A nanobody against the tRNA-binding arm of a valyl-tRNA synthetase

The surface this nanobody covers is largely helical, with a stretch rich in glutamate and aspartate lying beside a patch of hydrophobic side chains. It belongs to a valyl-tRNA synthetase tRNA-binding arm domain-containing protein from the Terrabacteria group. All structures and outcomes here are computed, and none comes from a laboratory measurement.

Target sequence: MLFMDRAELERELDRLKEELEDIKLERYFMLEKTSIHVPGHLRNKYDKEIGKIENRIEKVETELSLLL

Starting nanobody: QVQLVESGGGSVQAGGSLRLSCAASGNTYRIRIVGWFRQGPGKEREGVASIIKLDGFTYYTDSVKGRFTISQDNAKNTIYLQMNSLKPEDTAMYFCAGARPMRTPEEFFRNVDYWGRGTQVTVSS

Co-folded model of the target and the binder:
Amino acid sequence: MLFMDRAELERELDRLKEELEDIKLERYFMLEKTSIHVPGHLRNKYDKEIGKIENRIEKVETELSLLL
Amino acid sequence: QVQLVESGGGSVQAGGSLRLSCAASGNTYRIRIVGWFRQGPGKEREGVASIIKLDGFTYYTDSVKGRFTISQDNAKNTIYLQMNSLKPEDTAMYFCAGARPMRTPEEFFRNVDYWGRGTQVTVSS
Repeated sequence: MLFMDRAELERELDRLKEELEDIKLERYFMLEKTSIHVPGHLRNKYDKEIGKIENRIEKVETELSLLL
Repeated sequence: QVQLVESGGGSVQAGGSLRLSCAASGNTYRIRIVGWFRQGPGKEREGVASIIKLDGFTYYTDSVKGRFTISQDNAKNTIYLQMNSLKPEDTAMYFCAGARPMRTPEEFFRNVDYWGRGTQVTVSS
């Protein structure tokens, strides 16, 4: 288990939220808008990675709430 | 700050091979697509190849398809361009480039956020 102070947790949360925003946008364009054929398993890969990031955000938010 | 540093350029005879490397350092977490451009003598800079960091999806311009291969080692924050069957018209300054979220892989060639300084490749007959 990695112990982080409040400032470190806040920076990690900001980074994770930016990363989530970015990967959702990338997913949209790769699966819905590109004119290039992309492999069919790509949807599952994006959904899995988004889920990992969302879980990390939830954990960091919980840790921050415990430091009040 | 993002820094992209190319290496591996040089002179080679036609039919030969070279492998370019591009190491990324600094605040790279928002770079989602990376790739290579080149600029030949008297020509405009053109896209060569791109790769999506998450899934490894690759895209190539027609002139290099089948001869060049882009790849990545995300643990090292490094991408590569393996150039085989080199021709004199491949002579150019080759630039590593990166972008924050792009609309599509083909749009990468018009929407670059970060540039390397370039490495020269010279192919003689």

Residues are numbered sequentially along each chain, without an antibody numbering scheme. At the start, the binder's CDR1 loop faces target Arg15, Glu18, Asp22 and Glu26. CDR2 lies against target residues including Met30, Leu42 and Tyr46, and CDR3 runs from target Asp22 to Ile36. Each variant is made from the running best and compared with it.

Binder Met102, in CDR3, only grazes target Phe29. What does M102V do?

Prediction: The variant ranks far better and becomes the running best. Val102 still just brushes Phe29, but binder Arg100 gains a salt bridge to target Asp22, and binder Pro101 now packs against target Glu26 and Phe29. CDR2 loses its contacts with target Ile36, Pro39 and Lys45. The benefit seems indirect, perhaps because valine's branched side chain changes how the loop sits.

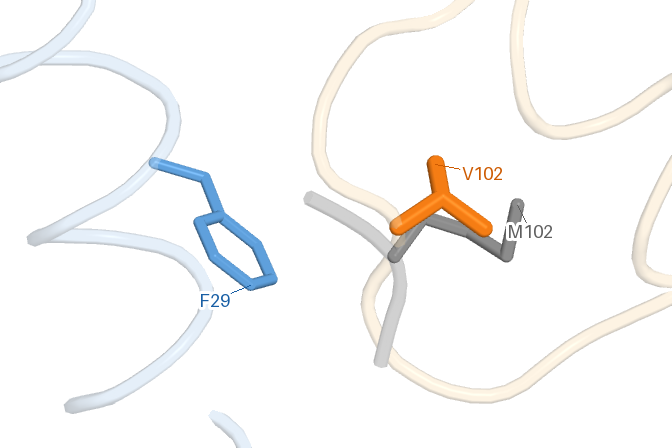
M102V beside target Phe29, with the old side chain in gray, the new one in orange and the target's residues in blue. In every panel, a dashed line is a polar contact in that particular model; a bond that most other predictions lack is treated as absent in the text.

Binder Arg30, in CDR1, rests on target Glu18 and forms salt bridges with it and with Asp22. How does R30N fare?

Prediction: This mutation is predicted to weaken binding greatly, and no reliable bound structure emerges. Asparagine is short and neutral, so it probably cannot replace arginine between these carboxylates.

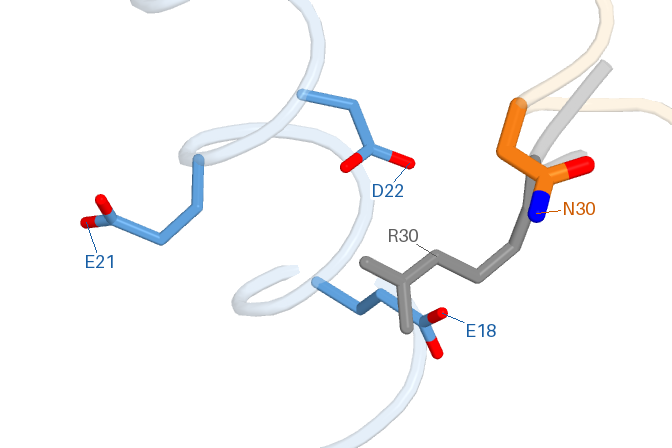
R30N with target Glu18, Glu21 and Asp22.

Binder Asn111, in CDR3, has no consistent contact with the target. What follows from N111R?

Prediction: The change is predicted to be harmless but brings no gain, so it is not kept. Arg111 also stays clear of the target, although binder Arg103 no longer sits near the like-charged target Lys33. A positive charge apparently adds little when it has no partner.

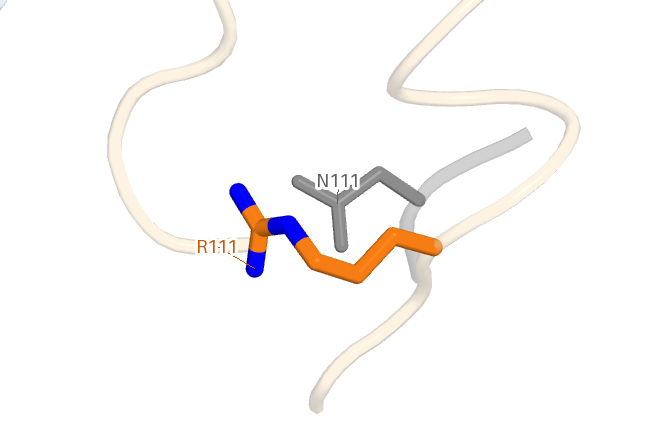
N111R, with no target residue near enough to draw.

Binder Ala99, early in CDR3, makes no lasting target contact either. What about A99S?

Prediction: The ranking is about the same, and Ala99 stays. Serine's added hydroxyl finds no steady partner on the target, which likely explains the indifference.

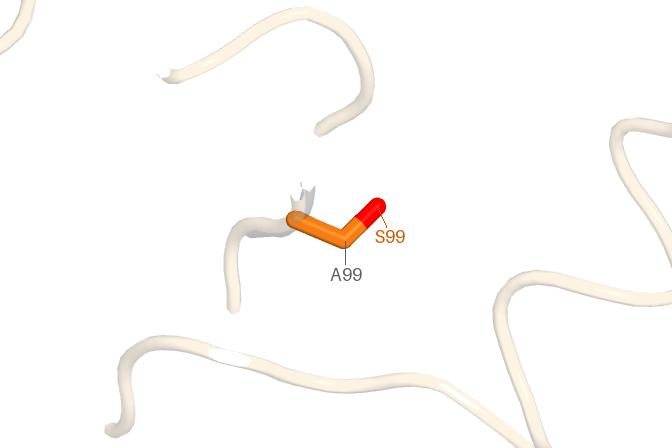
A99S, with no target residue in drawing range.

In CDR2 of the running best, Asp55 lies against target Leu42, while Phe57 has no steady contact. What happens with D55V/F57I?

Prediction: The pair is predicted to boost binding, and both mutations are carried forward. Val55 touches target Leu42 and Tyr46, and Ile57 meets target Met30 and Leu42. Binder Arg103 is also no longer close to target Lys33. Branched hydrocarbon side chains plausibly suit this nonpolar patch, where a carboxylate is costly to bury, but neither mutation is tried alone.

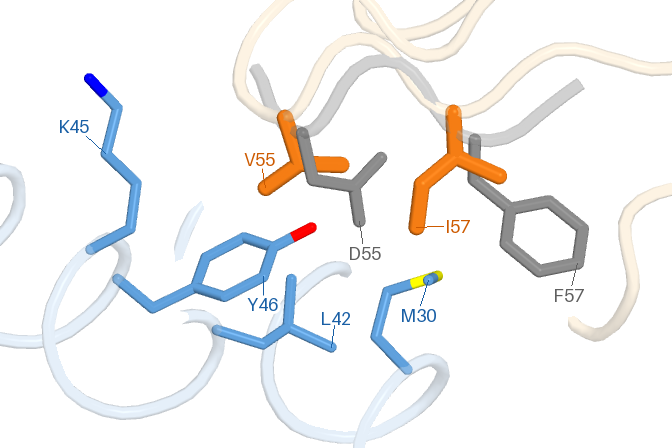
D55V/F57I with target Met30, Leu42, Lys45 and Tyr46.

Binder Arg32, in CDR1, lies across target Asp22, Ile23 and Glu26 and forms a salt bridge with Glu26. Binder Pro101 nestles against target Asp22, Leu25, Glu26 and Phe29. How does R32M/P101Y compare?

Prediction: It ranks far worse, and the model cannot place the binder with confidence. Methionine removes the charge that pairs with Glu26, while tyrosine puts a bulky ring where a compact proline fits. Either could be responsible.

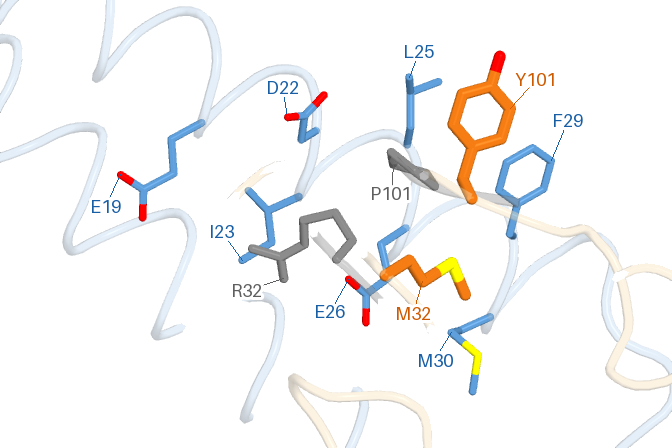
R32M/P101Y with target residues including Asp22, Leu25, Glu26 and Phe29.

Binder Tyr29, in CDR1, packs against target Arg15 and Glu18 and hydrogen-bonds to Glu18. Binder Arg30 pairs with target Glu18 and Asp22, and Thr104 in CDR3 skims target Lys33. What is the effect of Y29I/R30T/T104I?

Prediction: Together they are predicted to be very harmful. Ile29 rests on target Glu19 instead, Thr30 has no steady contact, and Ile104 only brushes target Phe29 and Lys33. Binder Arg100 picks up a salt bridge to Glu18, apparently too little to compensate. Given R30N, the loss of Arg30 is a likely contributor.

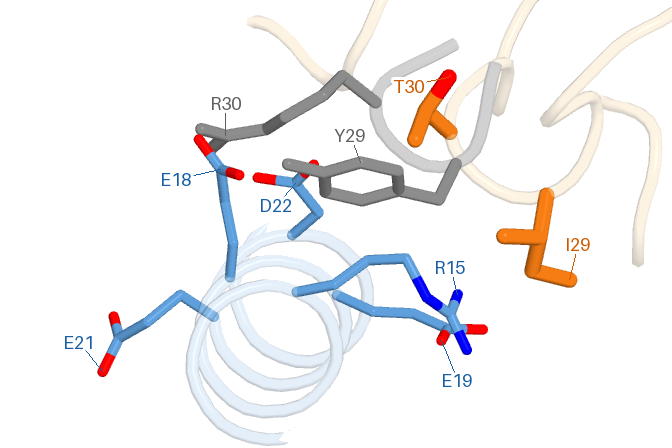
Y29I and R30T with target Arg15, Glu18, Glu19, Glu21 and Asp22.

Binder Arg100, in CDR3, forms a salt bridge with target Asp22. Where does R100Y lead?

Prediction: Predicted binding is sharply diminished. Tyr100 makes no steady contact, and CDR2 shifts, with binder Ile52, Val55 and Ile57 gaining contacts while Leu54 loses target Lys45. This single mutation suggests that the charge pair with Asp22 matters more than the extra packing.

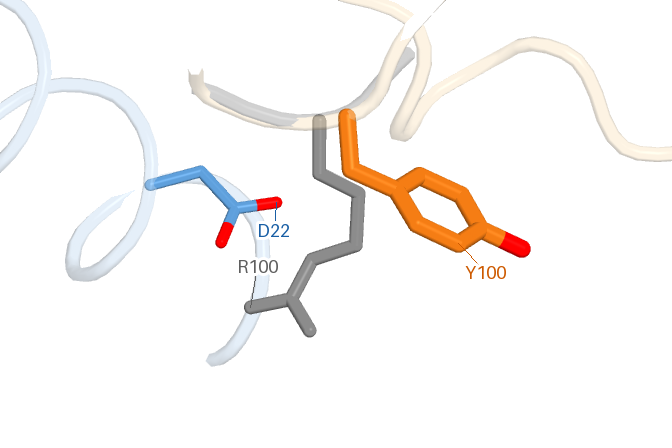
R100Y with target Asp22.

Binder Tyr29 sits on target Arg15 and Glu18, and Val102 lightly touches target Phe29. What comes of Y29K/V102F?

Prediction: The variant ranks far worse. Lys29 merely grazes target Glu19, and Phe102 is no more engaged with Phe29 than valine is. Binder Arg32 and Arg100 both lose their contact with target Asp22. That disturbance may explain the drop, though it cannot be assigned to either mutation.

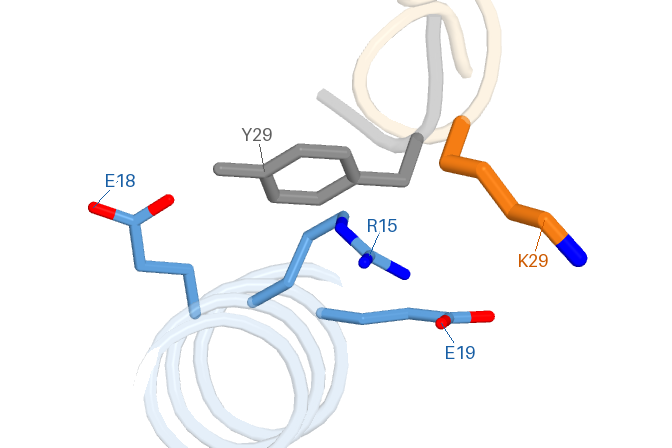
Y29K with target Arg15, Glu18 and Glu19.

Binder Leu54, in CDR2, lies among target Ile23, Lys45, Tyr46 and Glu49, while Tyr29 contacts target Arg15 and Glu18. How does Y29N/L54Q do?

Prediction: These mutations are predicted to weaken binding substantially. Asn29 still touches Arg15 and hydrogen-bonds to Glu18, and it adds a hydrogen bond to the Arg15 backbone. Gln54, however, retains only Glu49. A polar amide in a largely nonpolar spot looks the likelier cause, although it is not isolated.

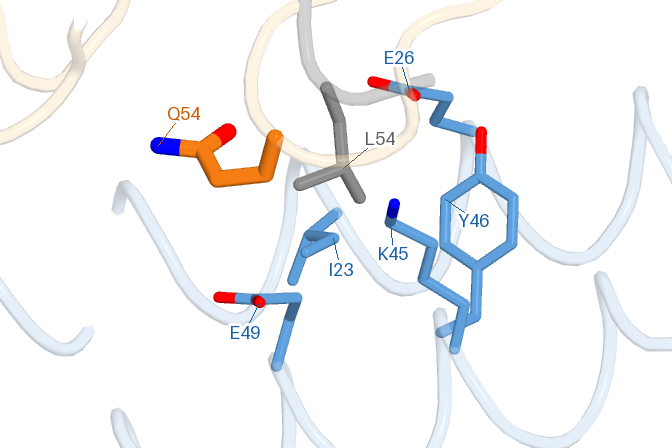
L54Q with target Ile23, Glu26, Lys45, Tyr46 and Glu49.

Binder Arg30 bridges target Glu18 and Asp22, Pro101 sits against target Asp22, Leu25, Glu26 and Phe29, and Arg103 in CDR3 leans on Phe29. What does R30L/P101E/R103G bring?

Prediction: The combination is predicted to be harmful. Leu30 and Gly103 hardly reach the target, and Glu101 has no steady contact. Binder Arg100 gains a salt bridge to Glu18 and Val102 meets Glu26, but Arg32 stops packing on Glu26. Removing positive charges and adding a negative one probably suits this acidic surface poorly.

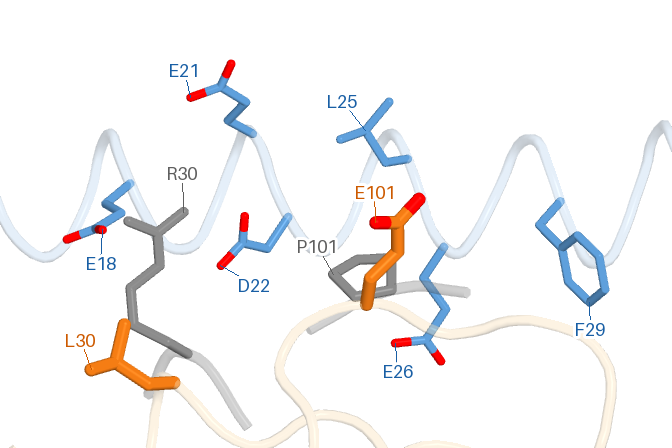
R30L and P101E with target residues including Glu18, Asp22, Glu26 and Phe29.

Binder Val55 touches target Leu42 and Tyr46, and Tyr29 lies on target Arg15 and Glu18. What is the result of Y29K/V55P?

Prediction: It ranks far worse and yields no trustworthy binding geometry. Proline restricts the backbone and lacks an amide hydrogen, so it may distort CDR2. Without a dependable structure, the cause remains open.

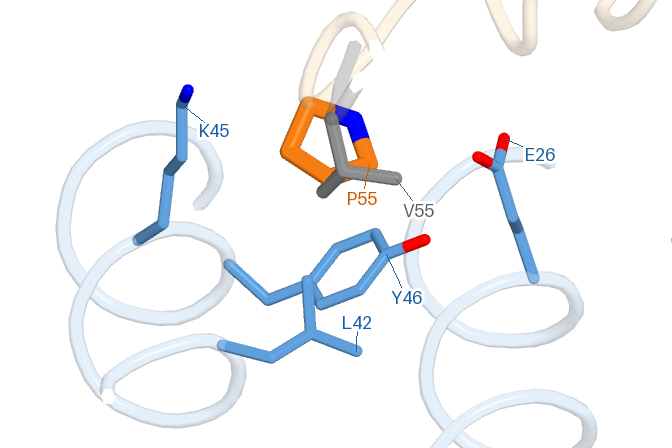
V55P with target Glu26, Leu42, Lys45 and Tyr46.

Binder Leu54 contacts target Ile23, Lys45, Tyr46 and Glu49, whereas Val34 in CDR1 and Pro105 in CDR3 have no steady contacts. How does V34M/L54F/P105N fare?

Prediction: This set is predicted to strengthen binding and becomes the running best. Phe54 keeps the same neighbors as leucine, while Met34 and Asn105 stay off the target. The larger aromatic ring may fill the space beside Tyr46 more fully, but the other mutations could contribute through loop shape.

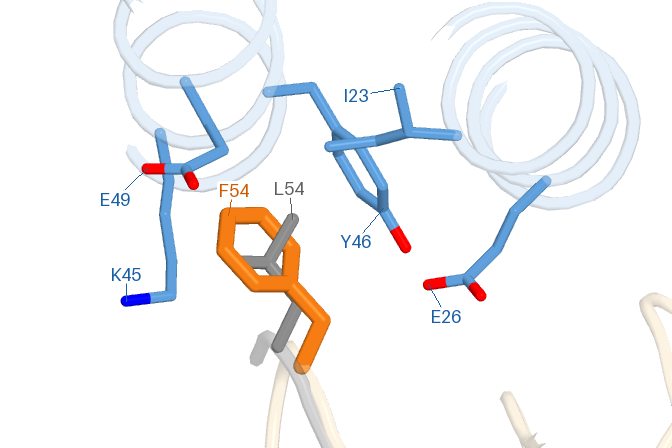
L54F with target Ile23, Glu26, Lys45, Tyr46 and Glu49.

Binder Ile33, in CDR1, has no regular contact with the target. What does I33T do?

Prediction: Predicted binding is essentially unchanged, and the mutation is left out. Thr33 also stays off the target, and binder Arg103 comes close to the like-charged target Lys33. Threonine is branched like isoleucine, which may help it substitute.

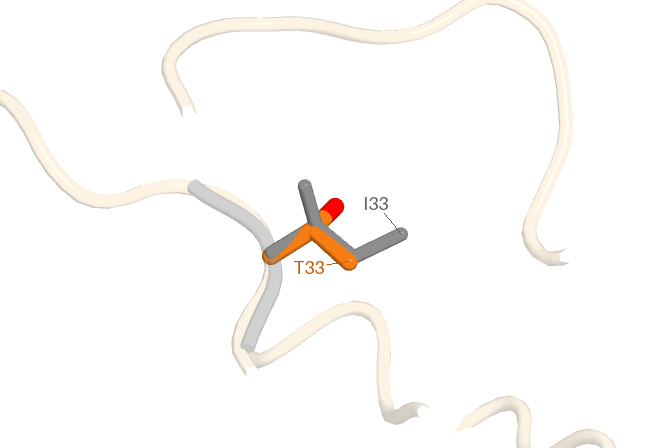
I33T, with no target residue close enough to show.

Binder Tyr29 now packs against target Arg15, Glu18 and Glu19, with its hydrogen bond to Glu18, and Val102 brushes target Phe29. What happens with Y29K/V102R?

Prediction: The variant ranks about level with the running best and is not adopted. Lys29 only grazes Glu19, and Arg102 only grazes Phe29. The contacts do not explain why losing the tyrosine is tolerated here. Added positive charge or the changed background might compensate, so the earlier losses cannot simply be blamed on position 29.

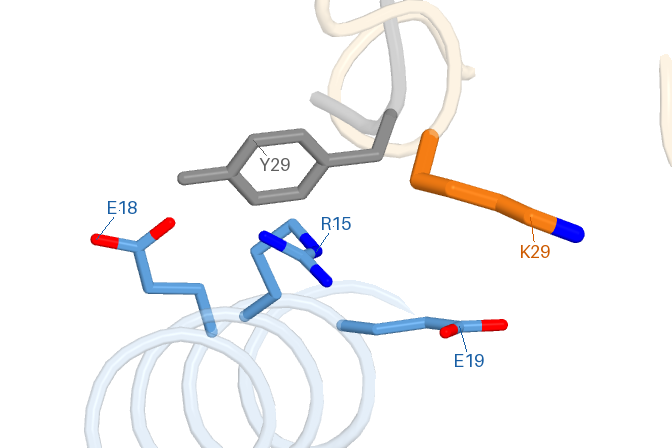
Y29K beside target Arg15, Glu18 and Glu19.

Binder Ile33 in CDR1, like Arg110 and Asn111 in CDR3, lacks steady target contacts. What about I33T/R110S/N111R?

Prediction: These changes are predicted to be harmless, with no benefit, and are not kept. None of the new side chains engages the target, and binder Arg103 again approaches target Lys33. This agrees with the neutral outcomes of I33T and N111R alone.

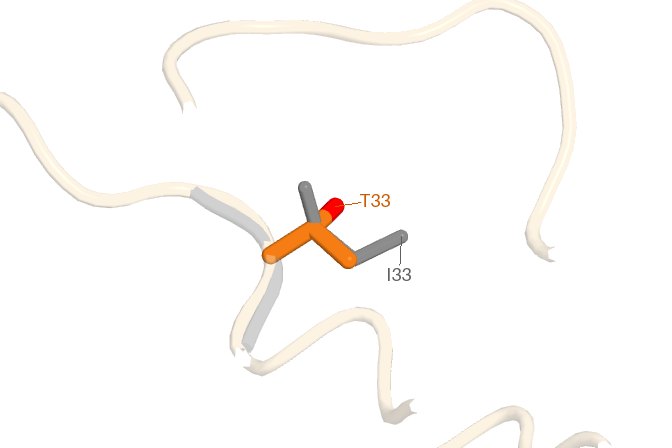
I33T, with no target residue nearby to draw.

The best design overall carries V34M/L54F/D55V/F57I/M102V/P105N. It ranks far better than the start, and its interface is predicted with confidence.

Final nanobody: QVQLVESGGGSVQAGGSLRLSCAASGNTYRIRIMGWFRQGPGKEREGVASIIKFVGITYYTDSVKGRFTISQDNAKNTIYLQMNSLKPEDTAMYFCAGARPVRTNEEFFRNVDYWGRGTQVTVSS

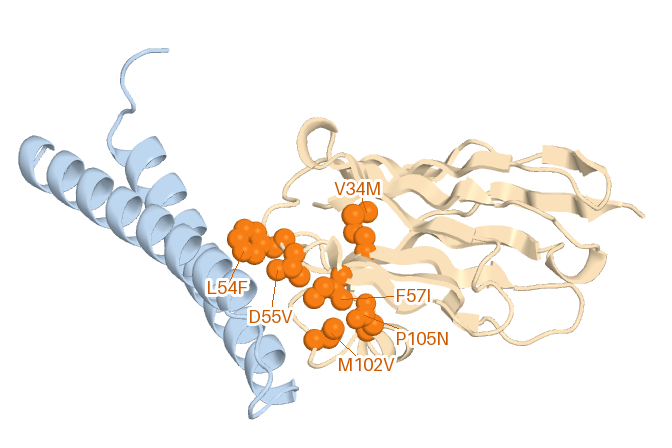
The whole final complex, with the target in pale blue, the binder in pale orange and the side chains that differ from the start as orange spheres.

On this target, the predictions favor long, positively charged side chains facing the acidic stretch: binder Arg30 for target Glu18 and Asp22, Arg100 for Asp22, and Arg32 for Glu26. The evidence is clearest for Arg30 and Arg100, each replaced alone. Binder Pro101 supplies compact packing against target Leu25 and Phe29, and valine is preferred to methionine at 102 despite little direct contact. In the final model, binder Arg103 lies on target Phe29 and pairs with Glu32, and Thr104 touches Lys33. Binder Tyr29 covers target Arg15, Glu18 and Glu19, but appears replaceable in at least one combination.

In CDR2, the predictions favor hydrophobic side chains: Ile52 on target Met30, Phe54 between target Ile23 and Tyr46, and Val55 on target Leu42 and Tyr46. Ile57 accompanies them, though it is not among the final model's contacts. The predictions argue against neutral residues at binder positions 30 and 100 and, less directly, against methionine at 32, glutamine at 54, proline at 55, and tyrosine or glutamate at 101. The changes tried at binder positions 33, 99, 110 and 111, which make no steady contact, offer no predicted gain.